# Substitutions in a minibinder against an aminoacyl carrier protein

The starting design was a 93-residue minibinder containing both helix and strand, and it had no reliably predicted seat on its target, an aminoacyl carrier protein from Gammaproteobacteria. All structures and binding changes here came from a computer model's assessment of each variant's interface, and none was measured.

Target sequence: MEEATRIATRLLGHIRSDLLETDESFGLDSDLFAAGLDSMSIMQIILFIEEEFSVKLPDNMITRATFCTARHIAEAIRENRG

Starting design and first template: GSSRLREREVTVVLRIKSRRALRNAPRIGKKLAKLEYIEENDEPASVTLIDFEREREDEDGTVRFRFIFLLRSPKGEEILLRLTLTLKDDEDQ

## Trial 1: L14V

Binder Leu14, on the first strand and without assignable contacts, was shortened to valine. Predicted affinity decreased, and the starting design remained the template. The variant's placement was also uncertain, so contacts could not explain the loss.

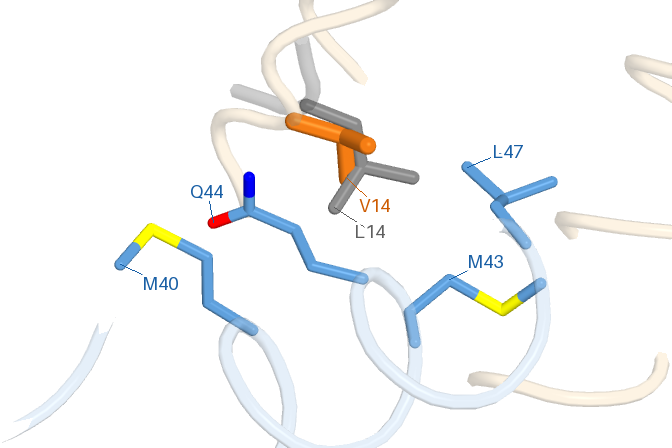
L14V near target Met40, Met43, Gln44 and Leu47, with the old side chain gray, the new one orange and target residues blue. These views use one predicted model apiece and draw its polar contacts as dashes; the text follows the consensus of the predictions, so the two can differ.

## Trial 2: S2P+R27Y

Proline replaced Ser2 in a binder loop, and tyrosine replaced Arg27 in the first helix; neither original residue had a known partner. The pair lowered predicted affinity and was dropped. Docking remained unresolved, leaving the cause open.

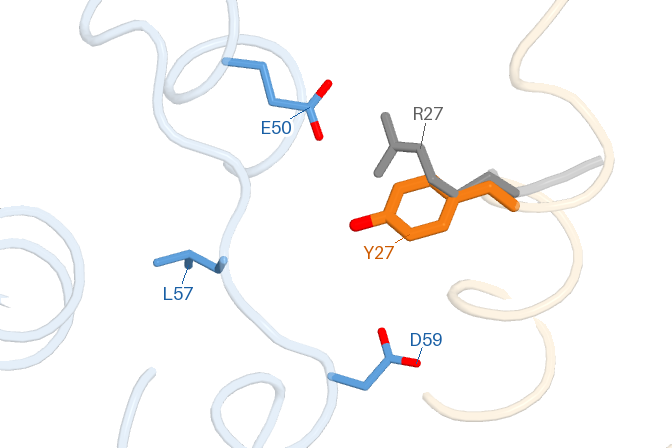
R27Y with target Glu50, Leu57 and Asp59.

## Trial 3: L35Y

Leu35, in the binder's first helix and with no established contacts, became a larger, aromatic tyrosine. Predicted affinity fell, so leucine stayed. There was no dependable complex from which to infer a reason.

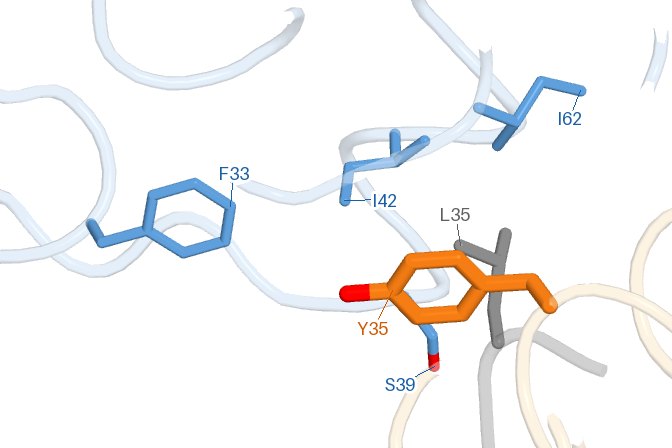
L35Y with target Phe33, Ser39, Ile42 and Ile62.

## Trial 4: K31S+E36R

On the same helix, Lys31 became serine and Glu36 became arginine, neither having had a defined partner. Predicted affinity was essentially unchanged, and the template was kept. The variant did show contacts, although they brought no net benefit: Ser31 grazed target Met43 and Ile62, and Arg36 rested against target Ser39.

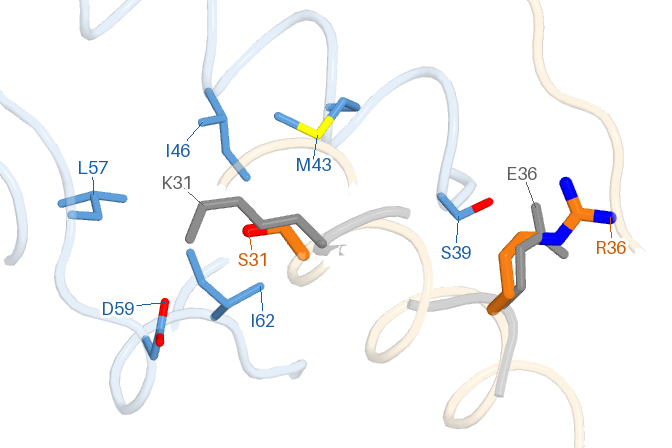
K31S+E36R with target Ser39, Met43, Ile46, Leu57, Asp59 and Ile62.

## Trial 5: S18A

Binder Ser18, a loop residue with no identifiable target neighbour, lost its hydroxyl on becoming alanine. A decrease in predicted affinity followed, and serine was retained. With the binder still lacking a clear orientation, the result went unexplained.

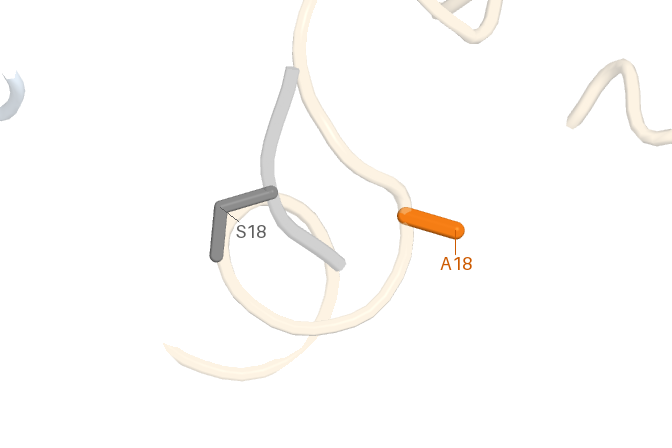
S18A, with the old binder laid onto the new pose and no target residue close enough to draw.

## Trial 6: L32Y

Tyrosine replaced Leu32, a residue of the binder's first helix whose contacts were undetermined. Predicted affinity increased, and this variant became the template. Tyr32 lay against target Ser39 and Met43, in a complex now defined well enough to interpret. Its broad ring may have given the methionine a better surface than leucine had, helping to settle the binder on this target helix.

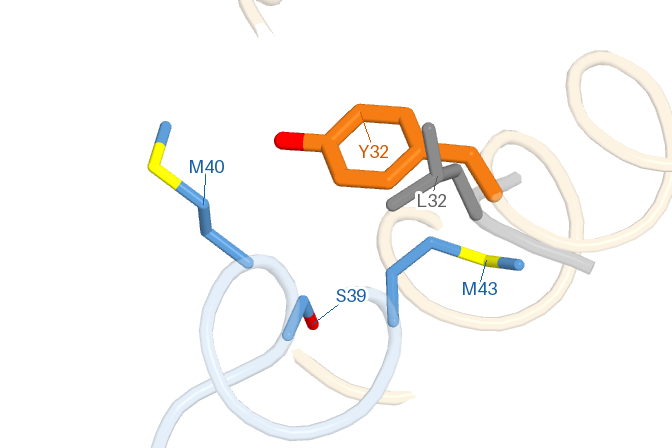
L32Y with target Ser39, Met40 and Met43.

## Trial 7: L14I+K31G

Binder Leu14, which nestled against target Met43, Gln44 and Leu47, became isoleucine. Binder Lys31, which leaned on target Met43 and Ile62 and formed a salt bridge with Asp59, became glycine. Predicted affinity dropped sharply, and neither substitution was kept. The binder could no longer be placed reliably. Glycine removes the side chain and tends to weaken helices, while isoleucine branches closer to the backbone than leucine, so either could have done the damage.

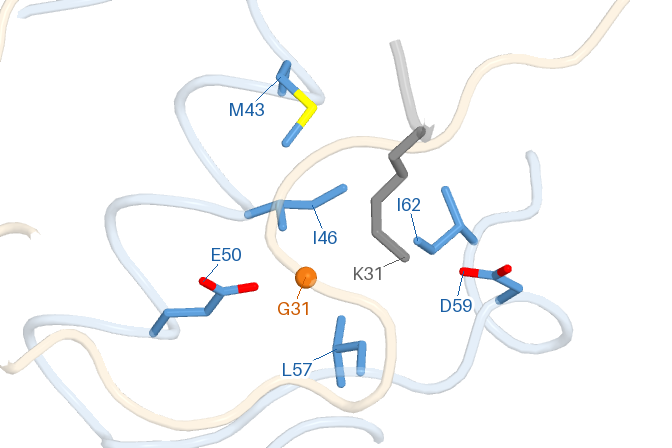
K31G, with the variant laid onto the earlier design's pose, near target Met43, Asp59 and Ile62.

## Trial 8: I16H

Ile16, on the binder's first strand and in light contact with target Leu47, became histidine. This decreased predicted affinity, and the template stood. His16 found no lasting partner, and the binder shifted. Binder Leu14 lost its contact with target Leu47, binder Lys31 left target Met43, and the salt bridge from binder Lys34 to target Asp59 broke. A polar ring at the edge of the hydrophobic patch probably unsettled the wider fit.

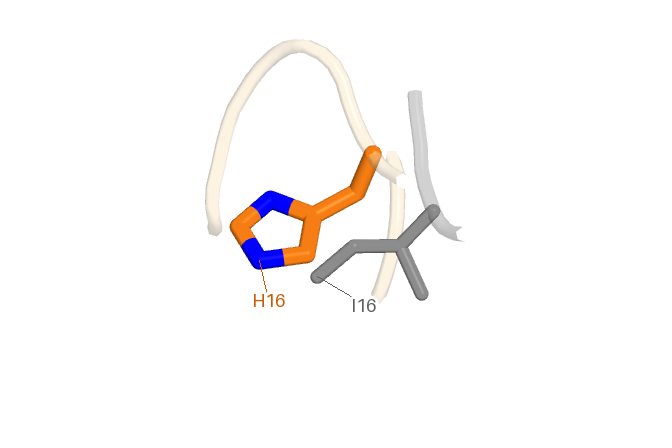
I16H, with the old binder laid onto the new pose and no target residue within drawing range.

## Trial 9: I38M

Ile38, in the binder's first helix, had no persistent contact with the target and was changed to methionine. Predicted affinity rose, and I38M joined L32Y in the template. Met38 made no persistent contact either, so the interface did not explain the gain. Methionine suits helices better than the beta-branched isoleucine, which makes an indirect effect possible.

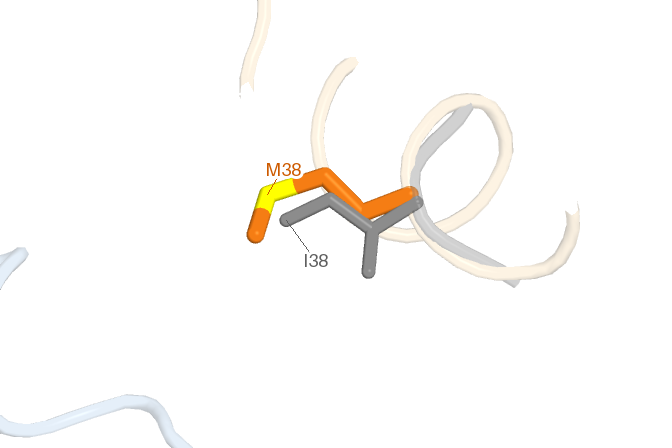
I38M, with no target residue near enough to show.

## Trial 10: E36F+E39H

Binder Glu36, which brushed target Ser39, became phenylalanine. One helical turn along, Glu39, which hydrogen-bonded to that serine's backbone and side chain, became histidine. Predicted affinity went down, and both glutamates stayed. Phe36 and His39 each only skimmed the serine. The lost hydrogen bonds were a plausible cause, though the two substitutions were not tested apart.

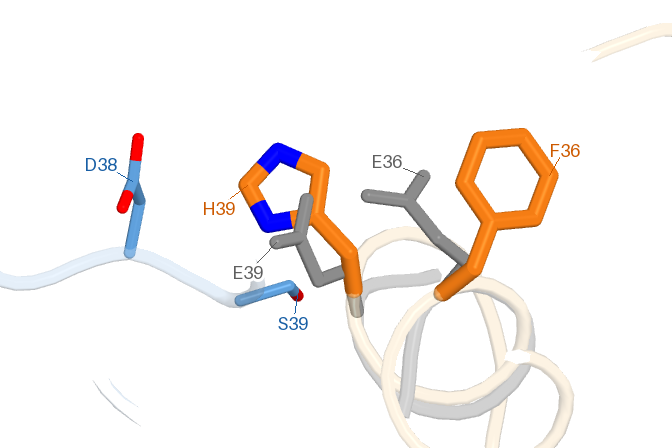
E36F+E39H with target Asp38 and Ser39.

## Trial 11: I28F+L35I

In the binder's first helix, Ile28 sat against target Met43 and Leu47, and Leu35 against target Ile42 and Met43. They became phenylalanine and isoleucine, respectively. The decrease in predicted affinity was large, and the pair was discarded. No trustworthy arrangement of the complex remained. Both replacements were hydrophobic, suggesting that size or branching mattered at one or both positions.

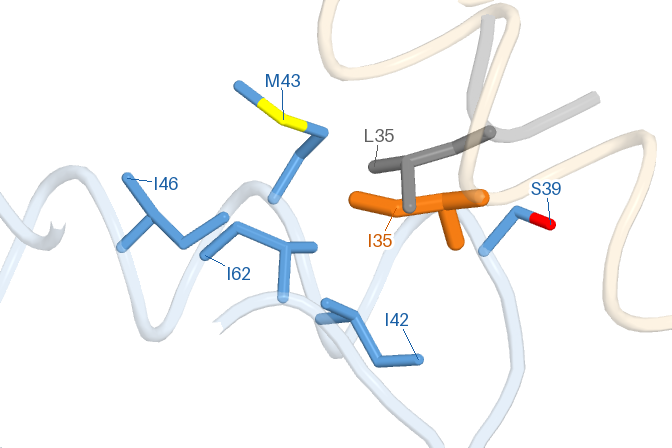
L35I with target Ser39, Ile42, Met43, Ile46 and Ile62.

## Trial 12: L14F

Phenylalanine replaced binder Leu14, the strand residue contacting target Met43, Gln44 and Leu47. Predicted affinity fell steeply, leaving the template as it was. Yet Phe14 kept those neighbours and added target Met40, while binder Glu39 gained packing against target Ser39. The contacts alone did not explain the loss; the ring may have been too bulky for the surfaces to meet comfortably.

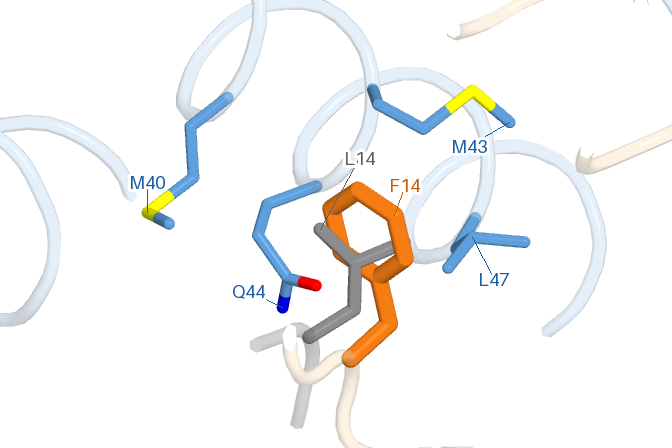
L14F with target Met40, Met43, Gln44 and Leu47.

## Trial 13: D42F

Asp42, in a binder loop that did not consistently reach the target, became phenylalanine. Predicted affinity declined, and aspartate was retained. Phe42 did not engage the target either, so any cost was presumably indirect, perhaps from putting a greasy ring in a loop suited to a small, charged residue.

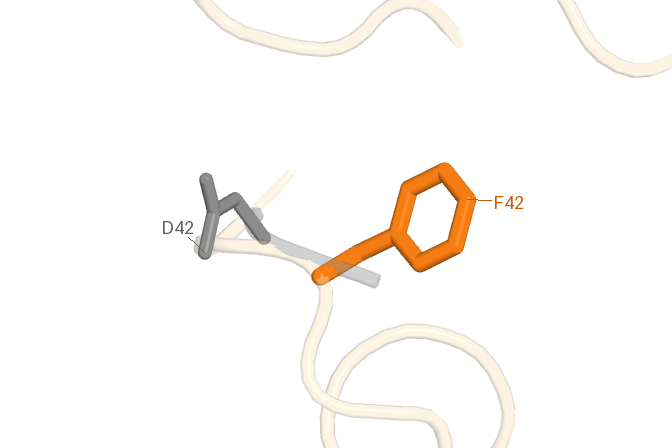
D42F, with no target residue close enough to draw.

## Trial 14: S46T

Ser46, on the binder's second strand and without a stable target partner, gained a methyl group as threonine. Predicted affinity decreased greatly, and the substitution was rejected. Thr46 also lacked a partner, but the binder moved and its Leu35 lost contact with target Met43. The extra methyl may have disturbed the binder's own packing.

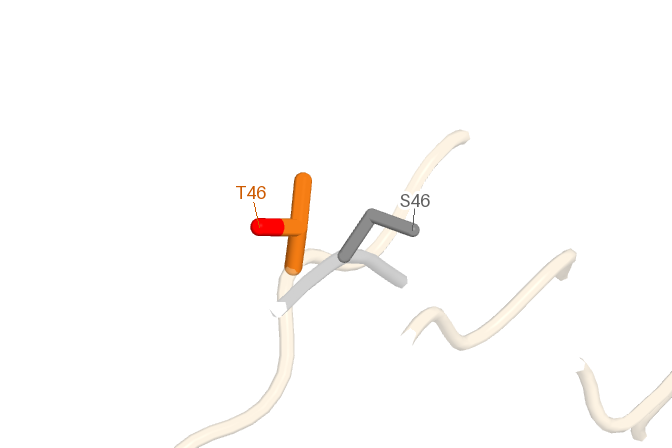
S46T, with no target residue in drawing range.

## Trial 15: V12F+E39T

Val12, on the binder's first strand and resting on target Met40, became phenylalanine. Binder Glu39, hydrogen-bonded to target Ser39, became threonine. Together they caused a large decrease in predicted affinity and were not carried forward. The binding mode became uncertain. The ring might have crowded Met40, or threonine might have been too short to reach Ser39.

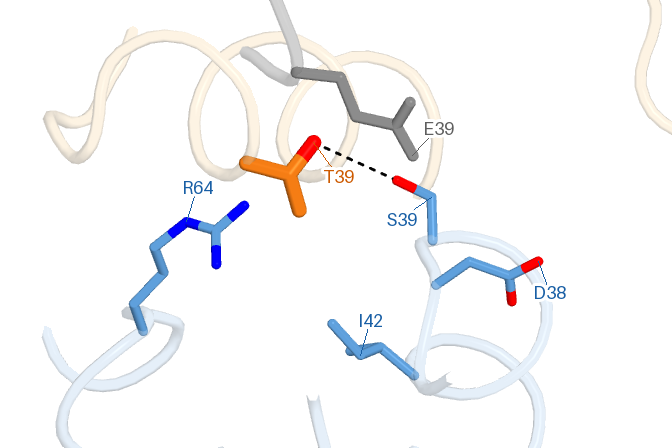
E39T with target Asp38, Ser39, Ile42 and Arg64.

## Trial 16: L14R+R27A

Arginine replaced binder Leu14 beside target Met43, Gln44 and Leu47. Alanine replaced binder Arg27, which formed a salt bridge with target Glu50 but lay near the like charge of target Lys56. Predicted affinity plunged, and the template was unchanged. The model found no convincing placement. A charge in the largely hydrophobic patch was a likely problem, although losing the salt bridge could have contributed.

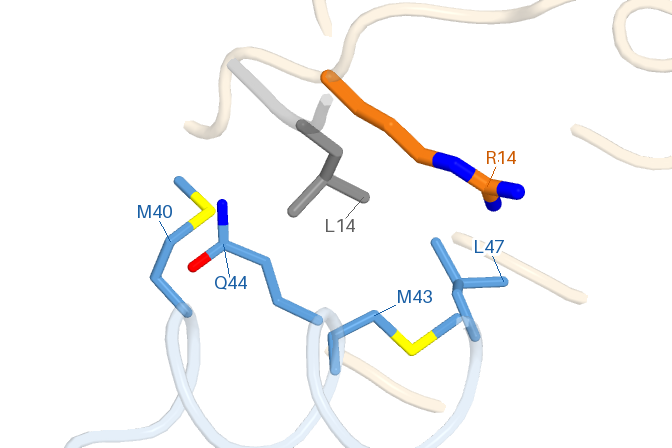
L14R with target Met40, Met43, Gln44 and Leu47.

## Trial 17: R27E+D90E

Binder Arg27, paired with target Glu50 and close to target Lys56, became glutamate. So did Asp90, a binder loop residue with no regular target contact. Predicted affinity increased, and both substitutions entered the template. Glu27 formed a salt bridge with Lys56, binder Leu35 gained contact with target Ser39, and Glu90 remained unengaged. Turning repulsion from Lys56 into attraction was a plausible explanation, but neither substitution was tested alone.

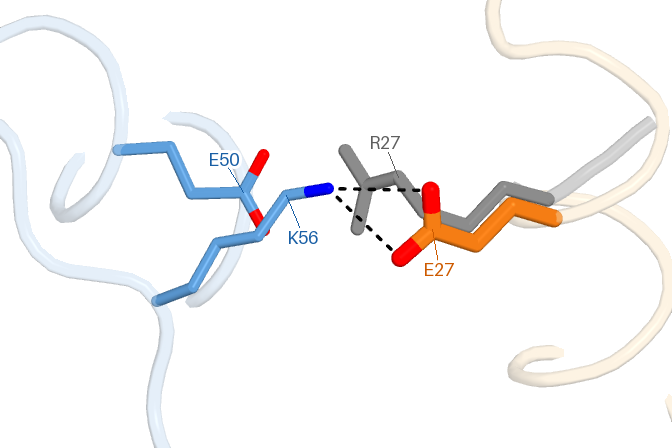
R27E with target Glu50 and Lys56.

## Trial 18: I16H

On the updated template, histidine again replaced binder Ile16, which still touched target Leu47 lightly. Predicted affinity decreased sharply, and isoleucine stayed. The binder lost its well-defined position altogether. As in trial 8, this site seemed to prefer the nonpolar side chain, perhaps to support the binder's fold as much as the interface.

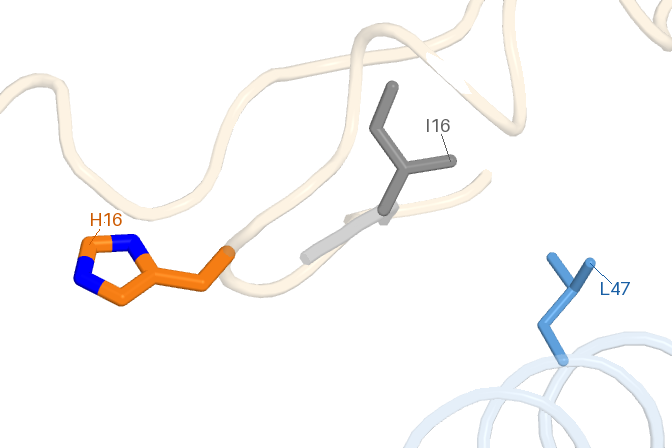
I16H, with the variant laid onto the earlier design's pose, near target Leu47.

## The final design

The best design came from trial 17 and carried R27E+L32Y+I38M+D90E. Its predicted affinity was far above that of the starting design, and its interface was modelled with confidence.

Final sequence: GSSRLREREVTVVLRIKSRRALRNAPEIGKKYAKLEYMEENDEPASVTLIDFEREREDEDGTVRFRFIFLLRSPKGEEILLRLTLTLKDEEDQ

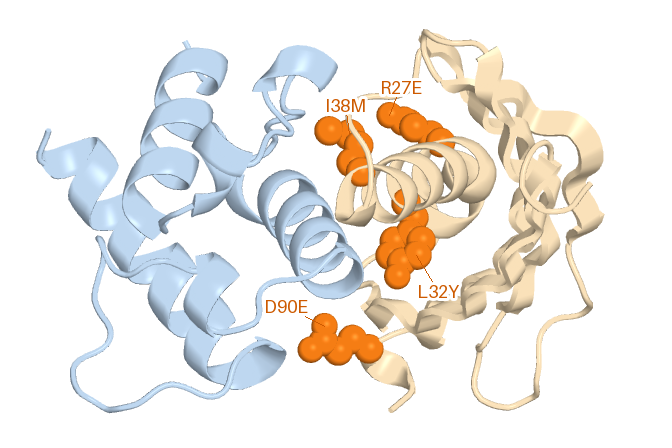
The whole final complex, with the target pale blue, the binder pale orange and side chains that differ from the start as orange spheres.

## What this target wants from a binder

The predictions favored a closely fitted hydrophobic surface around target Met43, extending to Met40, Ile42, Leu47 and Ile62. The binder's first strand supplied aliphatic side chains at Val12 and Leu14. Its first helix supplied Ile28, Leu35, the long side chain of Lys31 and the aromatic ring of Tyr32, the only contact residue whose introduction alone raised predicted affinity.

Polar contacts bordered this patch. Target Ser39 was hydrogen-bonded to binder Glu39 and the backbone of Leu35, with Glu36 alongside, and the backbone of binder Arg15 bonded to target Gln44. The favored design also paired opposite charges: binder Arg20 with target Glu51, and binder Glu27 with target Lys56.

The predictions argued against shrinking or enlarging binder Leu14, putting histidine at position 16 or putting tyrosine at position 35. Paired substitutions that reshaped Ile28 and Leu35 or removed Glu39 also lowered predicted affinity. Even binder positions without target contacts mattered: methionine was preferred at 38, aspartate over phenylalanine at 42, and serine over threonine at 46.